# Side-chain changes in a minibinder for a putative pre-16S rRNA nuclease

The target was a putative pre-16S rRNA nuclease from Verrucomicrobiota, possibly a single domain of the protein. Its binding site combined a helical face with a neighboring loop and short strand. The binder was a 64-residue miniprotein with two helices.

Target sequence: MSPPPSPHPALGVDYGDSRIGIAATDDFGIMAHPVETIATDGKDPLGRIAAIAAMRKIQTLVIGLPLRLDGSEGDSAKKVRIFAKKLADTLPGIPMLFVDETYTTSDATEKLREAGRKAHKQKHIIDQVAAVEILNRWIGGIS

Starting binder: MDEEDRKAKRLLAKIFRKMMKRYPRRFRRRFRRTLSPEERRRLFRAFRRWFRYMFRFFLDLLRR

Predicted structure:
């Protein structure tokens, strides 16, 4: 293989107890955009993610990993890793990366998660934007 | 609209405004590099797709 494989387009995944936010990058890895919100306890969340990944020819899965403020893994991070293993088993040909969601001192990510817990009309959009921020951190940290 | 949805809307608008500044700047910088005509067309199509998704979401945010 002469050129190295591109890691894009990539799929960003913001896993939560109730909802999963999905975002994607372009083929060049310059920009990210919202895609979809999936119910975590819905009919087939893994199957829906797999369908999106197939339709978009996703080359990399980028999963947000929520760490405690001291950098340790709590119950949320453990749930993410359990989900990620199931997703990797569903999509074994697609490399998976984790992005630390909680080390930024930026109020935006923390405020998005808090707003997603409280807002009624905007929560699905918030989940997708959180997934966009996961991809932005991975691409190069520009937000 | 209740208070929590209003707060969320303001936060989302702030984040989208930052994206609308930074992503086109990234695109313009990349587009000005030495690229083949084919690469330039692919990059321009990627930007148009991104803009369409973001514009639709921005309009939906303003309406809510």
């Amino acid at each position: 293989m002469s050129p190295p494989p591109s890691p894009h387009p990539a799929l960003g995944v913001d896993y939560g107890d109730s909802r999963i936010g999905i975002a994607a990058t372009d083929d060049f890895g310059i920009m990210a955009h919202p895609v979809e919100t999936i119910a975590t306890d819905g009919k087939d969340p893994l199957g829906r993610i797999a369908a999106i990944a197939a339709m978009r020819k996703i080359q990399t899965l980028v999963i947000g990993l929520p760490l405690r403020l001291d950098g340790s893994e709590g119950d949320s991070a453990k749930k993410v890793r359990i989900f990620a293993k199931k997703l990797a088993d569903t999509l074994p040909g697609i490399p998976m990366l984790f992005v630390d969601e909680t080390y930024t001192t930026s109020d935006a990510t923390e405020k998005l998660r808090e707003a997603g817990r409280k807002a009624h009309k905007q929560k699905h959009i918030i989940d997708q934007v959180a997934a966009v921020e996961i991809l932005n951190r991975w691409i190069g940290g520009i937000s | 609209m209740d208070e929590e949805d209003r707060k969320a809307k303001r936060l989302l608008a702030k984040i989208f405004r930052k994206m609308m500044k930074r992503y086109p700047r990234r695109f313009r910088r990349r587009f000005r590099r030495t690229l083949s005509p084919e690469e330039r067309r692919r990059l321009f199509r990627a930007f148009r797709r991104w803009f369409r998704y973001m514009f639709r979401f921005f309009l939906d945010l303003l309406r809510r």

All structures and binding effects described here were computed, and experiments would be needed to confirm them. Each step altered the working design, meaning the best binder so far, and was compared with it. Changes always refer to binder residues.

## Helix 1 and the end of helix 2

The first step was M19L, in helix 1, where the methionine lay against target V132. Predicted affinity was essentially unchanged, and the starting design was retained. The leucine only grazed target V132 and N136, so close packing there appeared to matter little.

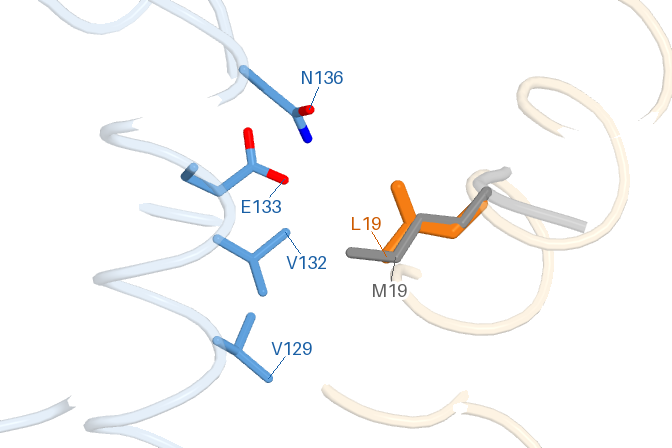
M19L near target V129, V132, E133 and N136, with the old side chain in gray, the new one in orange and target residues in blue. These views use one predicted model apiece and draw its polar contacts as dashes; the text follows the consensus of the predictions, so the two can differ.

Step 2, E4G, removed a side chain that rested on target K118 near the start of helix 1. The change was neutral for predicted binding and was not kept. Glycine made only glancing contact with target A115, K118 and A119, while binder K7 met target A115. The glutamate was probably dispensable.

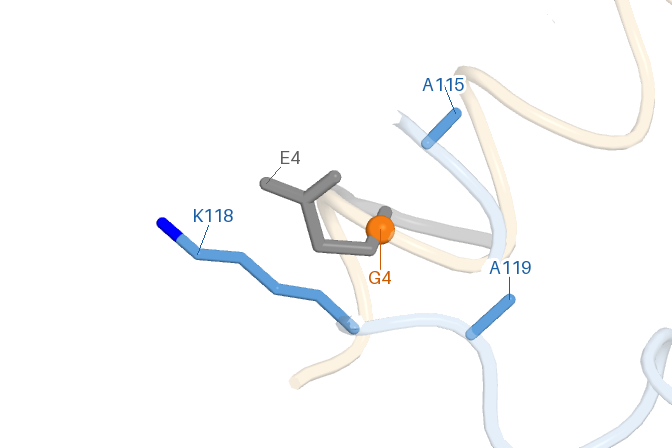
E4G beside target A115, K118 and A119.

Step 3 introduced D60L near the end of helix 2, where the aspartate had no stable contact with the target. This gave a predicted gain and became the working design. The leucine packed against target I125, and elsewhere binder R22 formed a salt bridge with target E133. A nonpolar side chain likely covered the isoleucine more favorably than a carboxylate, which is costly to remove from water.

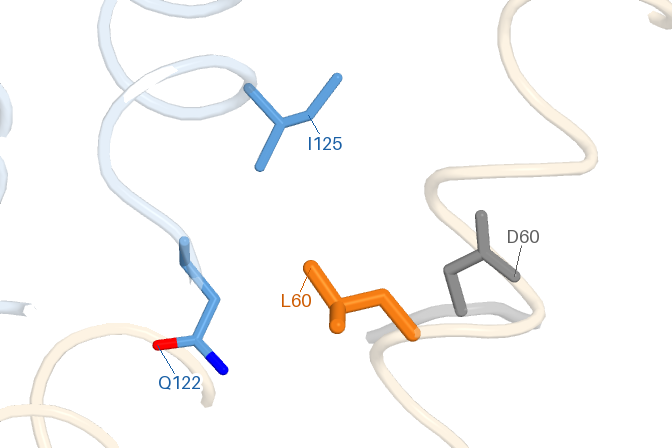
D60L with target Q122 and I125, the old binder superimposed on the new pose.

## The middle of the interface

Step 4 combined R22E, W50Y and Y53A. In helix 1, R22 had paired with target E133 and touched N136. In helix 2, W50 had contacted target M31 and H33 and hydrogen-bonded to the A32 backbone, while Y53 had contacted target H33 and P34 and hydrogen-bonded to R56. The set was predicted to improve binding, and all three changes were carried forward.

Afterward, Y50 and A53 both touched target H33, and binder E22, M19 and R26 gathered on target M31. Tighter enclosure of that methionine may have outweighed the lost salt bridge and hydrogen bonds, but no single change could be credited.

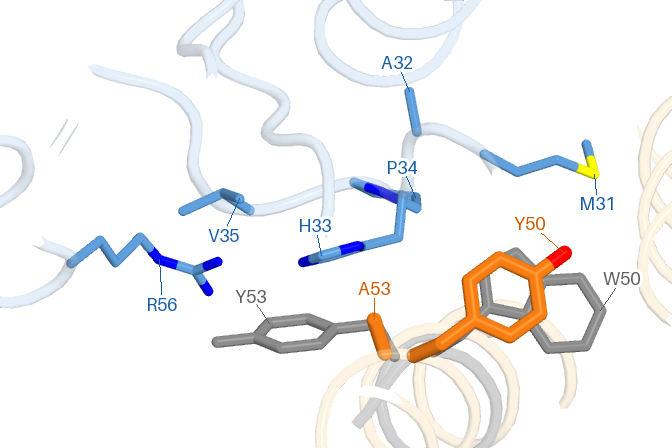
W50Y and Y53A with target M31, A32, H33, P34 and R56.

In step 5, I15N and Y50M replaced an isoleucine nestled against target L112 and V129 and a tyrosine resting on target H33. The predicted loss was large, and the pair was discarded. N15 hydrogen-bonded to target E133 but gave up the nonpolar contacts, and M50 found no lasting partner. Either a polar amide on a hydrophobic patch or the missing aromatic ring could have been responsible.

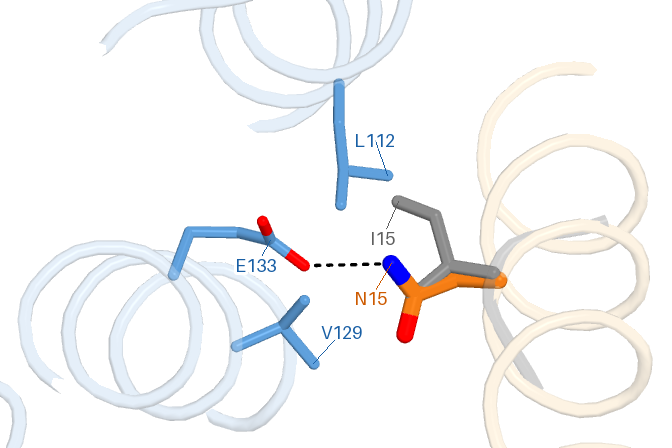
I15N among target L112, V129 and E133.

Step 6 tested L12M in helix 1, where the leucine sat among target L112, Q122, I126 and V129. Predicted affinity was lower, so leucine stayed. Methionine exchanged Q122 for I125 and kept the other partners, but binder M19, E22 and R26 all lost contact with target M31. The longer, more flexible side chain may have altered how the helix was seated.

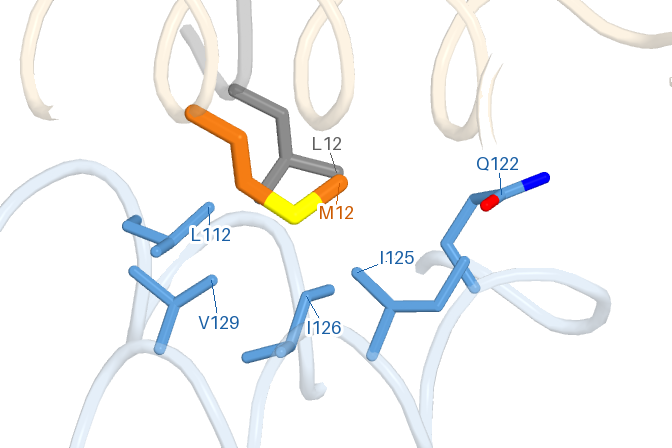
L12M surrounded by target L112, Q122, I125, I126 and V129.

Step 7 made two aromatic swaps in helix 2, F47Y and Y50F. F47 had no persistent target contact, and Y50 touched target H33. The variant scored above the working design and replaced it. Y47 still did not engage the target, whereas F50 reached both M31 and H33 on the target. A ring without a hydroxyl plausibly suited the nonpolar methionine better, although this step alone could not separate the two changes.

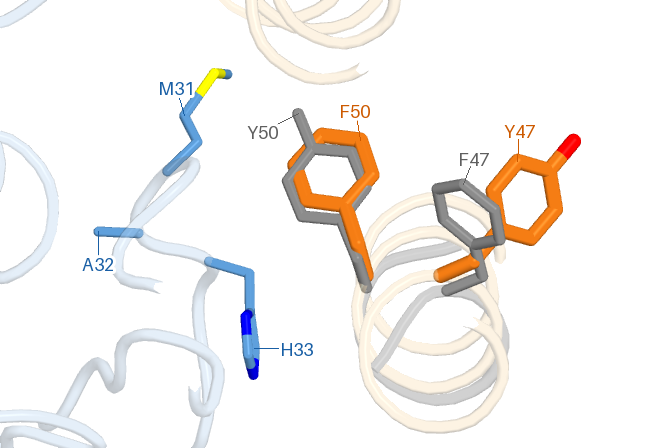
Y50F and F47Y near target M31, A32 and H33.

Step 8 brought together E4G, M19L and F50Y. At this point E4 touched target K118, M19 touched target M31, and F50 spanned target M31 and H33. The combination was predicted to impair binding and was dropped. G4 had little contact, L19 met target M31 and V132, and Y50 kept only H33. Because the first two changes had each been neutral earlier, the tyrosine was the likeliest cause.

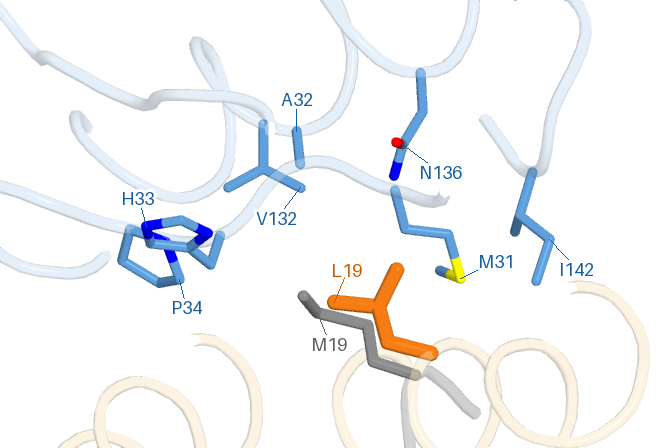
M19L with target M31, A32, H33, P34, V132 and N136.

Step 9 paired M19L with F50Y, altering two residues that both lay on target M31, with F50 also on H33. Predicted affinity fell sharply, and the working design stood. L19 merely brushed target V132 and N136, Y50 held M31 but not H33, and binder E22 came away from M31. Packing around the target methionine appeared to have loosened, though the contacts did not explain why the loss exceeded that in step 8.

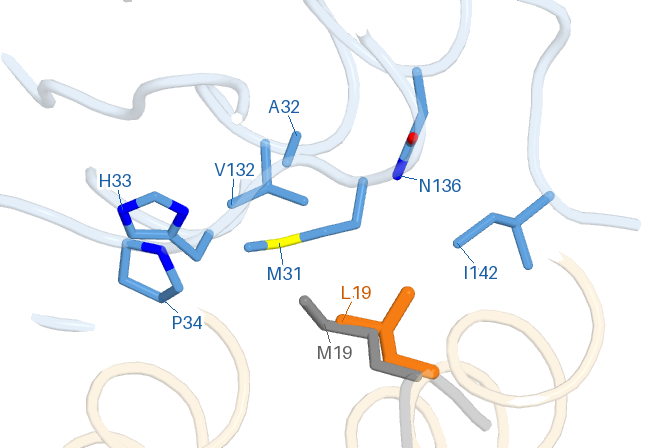
M19L shown against target M31, A32, H33, P34, V132 and N136.

## The binder's C-terminus

Step 10 was L61V, at a helix 2 position with no sustained target contact. The result was a predicted loss, and leucine was retained. Valine did not reach the target either, so the contacts offered no explanation. Its β-branched side chain is less favorable in helices and may have destabilized the binder itself.

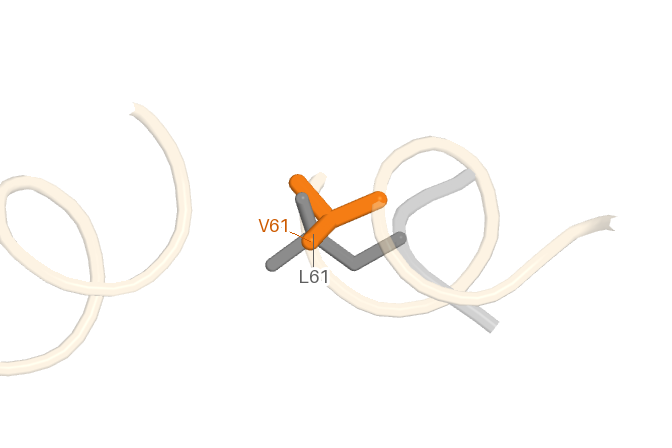
L61V, with no target residue near enough to be drawn.

In step 11, R64S shortened the terminal residue, which had only skimmed target K121. Predicted binding held level, and the change was not adopted. The serine touched target Q122 and hydrogen-bonded to it. An exposed bond at a mobile chain end competes with water and probably added little.

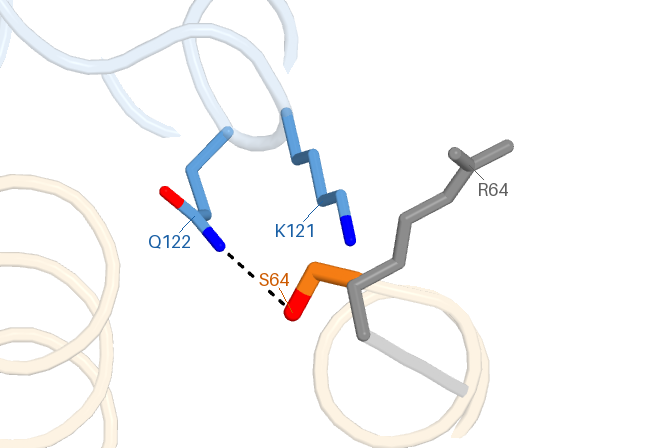
R64S near target K121 and Q122.

## The surface around target M31 and H33

Step 12 applied F50Y alone to the ring spanning target M31 and H33. The variant scored far below the working design, which kept its phenylalanine. Tyrosine retained H33 but lost M31. With only a hydroxyl added, this comparison isolated position 50 and suggested that the polar group kept the ring from settling on both partners. It also pointed to Y50F as the probable source of the predicted gain in step 7.

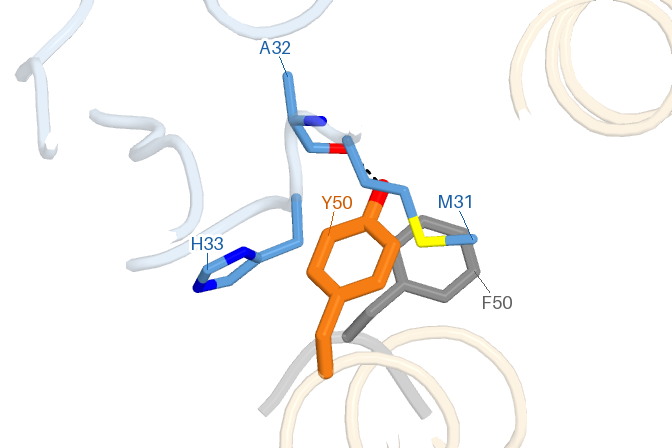
F50Y beside target M31, A32 and H33.

Step 13, R49L, replaced a helix 2 arginine that lay against target R56 despite their shared positive charge. Predicted affinity was lower, and the arginine remained. Leucine lost R56 and made only marginal contact with target H33. Arginine side chains can pack together, and that contact may have been worth more than the repulsion cost.

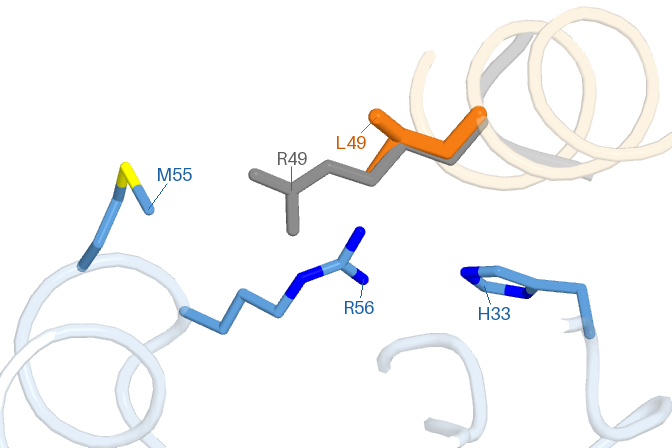
R49L with target H33, M55 and R56.

Step 14 returned to M19L on its own, with the methionine now resting on target M31. There was no appreciable predicted effect, and M19 was left in place. Leucine kept M31 and added target V132. Together with step 1, this suggested that either nonpolar residue could serve, and that F50Y was the main liability in step 9.

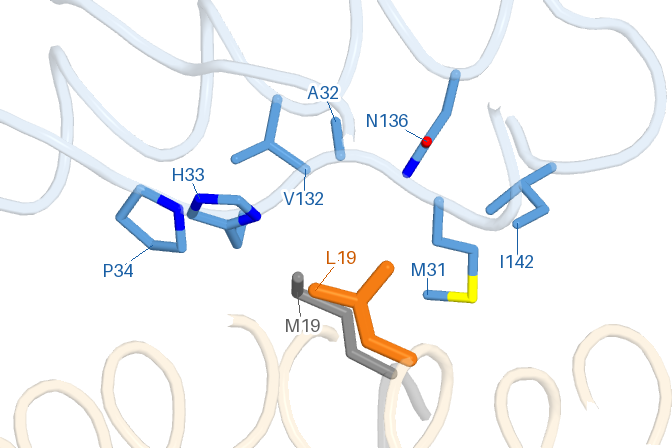
M19L alongside target M31, A32, H33, P34, V132 and N136.

Step 15 comprised E22R, A53L and F57H. E22 had touched target M31, A53 had touched target H33, and F57, in helix 2, had covered target I125 and V129. A large predicted loss followed, and none of the changes was kept.

The binder shifted on the target. R22 regained its salt bridge with target E133 and touched N136, L53 scarcely met target H33, and H57 kept only target I125. Binder L60 also lost target I125, and M19 lost target M31. Extra bulk at 53 or a more polar ring at 57 may have displaced the binder, but the individual effects were unresolved.

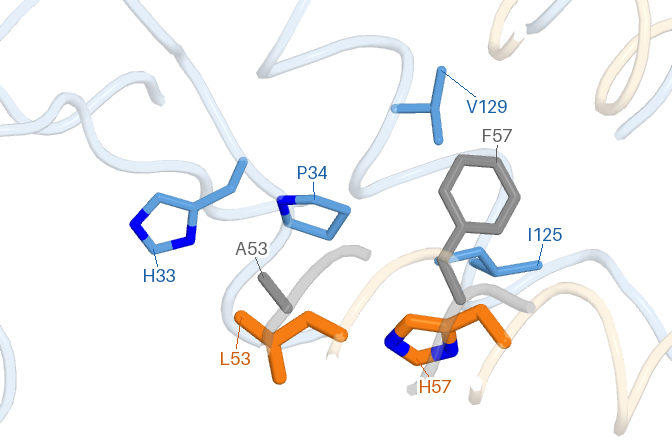
F57H and A53L with target H33, P34, I125 and V129.

Step 16 combined K18A, R49G and F50Y. K18, in helix 1, had no regular target partner, R49 leaned on target R56, and F50 contacted target M31 and H33. This variant scored below the working design and was set aside. Neither A18 nor G49 engaged the target, and Y50 touched only H33. The lost contacts resembled those of steps 12 and 13 and probably contributed.

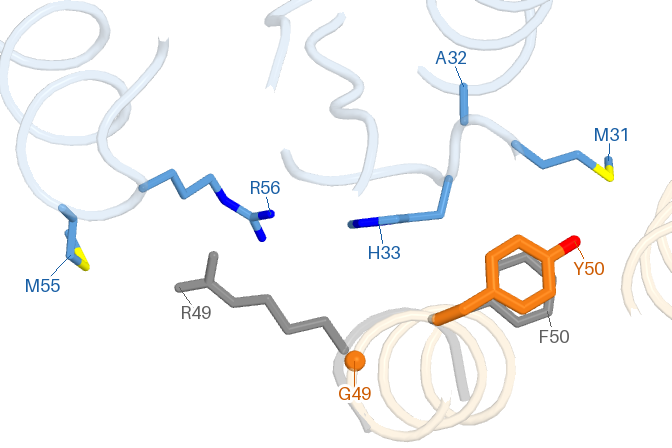
F50Y and R49G near target M31, A32, H33, M55 and R56.

Step 17 made R49G and F50Y with K18 intact, again replacing the residues on target R56 and on target M31 and H33. The pair was predicted to impair binding severely and was rejected. G49 had no stable contact, and Y50 again held only H33. Glycine may also have weakened the helix. The smaller loss in step 16 hinted that K18A had compensated in part, for reasons the contacts did not reveal.

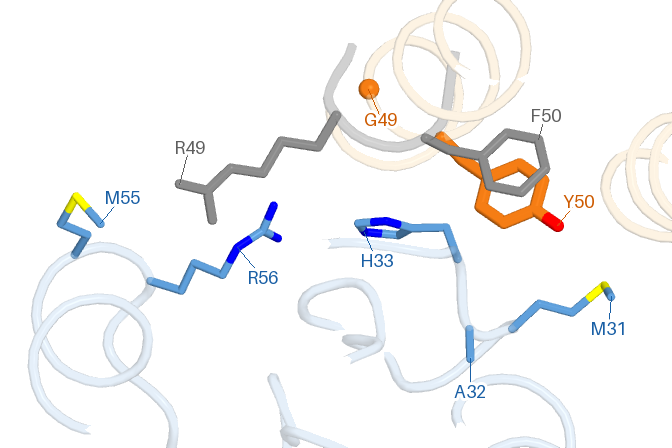
F50Y and R49G shown with target M31, A32, H33, M55 and R56.

## The interface as a whole

The best design was the one from step 7, which differed from the start by R22E, F47Y, W50F, Y53A and D60L. It scored far above the starting binder, and its interface was predicted with confidence.

Final binder: MDEEDRKAKRLLAKIFRKMMKEYPRRFRRRFRRTLSPEERRRLFRAYRRFFRAMFRFFLLLLRR

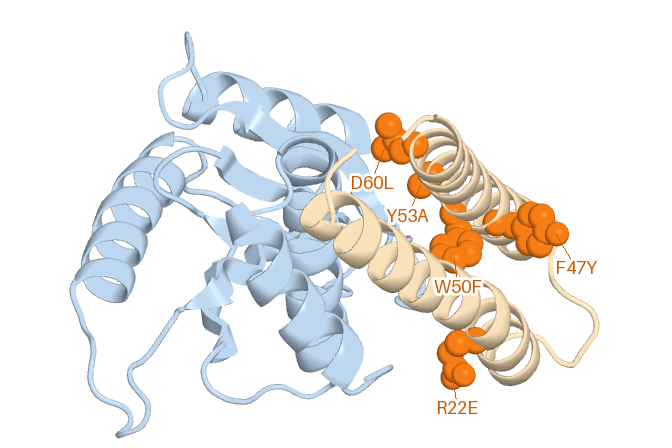
The final complex, with the target in pale blue, the binder in pale orange and side chains that differ from the start as orange spheres.

The predictions favored nonpolar coverage of two target patches. On the helical face formed by target L112, I125, I126 and V129, they favored binder leucines at 12 and 60, with I15 and F57 retained, although the last two were changed only in combinations. At target M31 and H33, they favored phenylalanine at binder position 50, flanked by methionine or leucine at 19. Alanine at 53 and glutamate at 22 were supported only as part of a set. Arginine was preferred at 49, despite the nearby target R56.

Around these patches, binder D5 hydrogen-bonded to the backbone of target H120 and K121, binder R26 and R30 to the backbone of target I30 and F28, respectively, and binder R42 paired with target D27. These binder residues were never varied. Positions 4 and 64 tolerated the small residues tried.

The predictions argued most clearly against tyrosine in place of F50. They also disfavored methionine at 12, leucine at 49, valine at 61, and combinations that put polar side chains at 15 or 57. In the modelled complexes, new hydrogen bonds or salt bridges to target E133 did not make up for lost hydrophobic packing.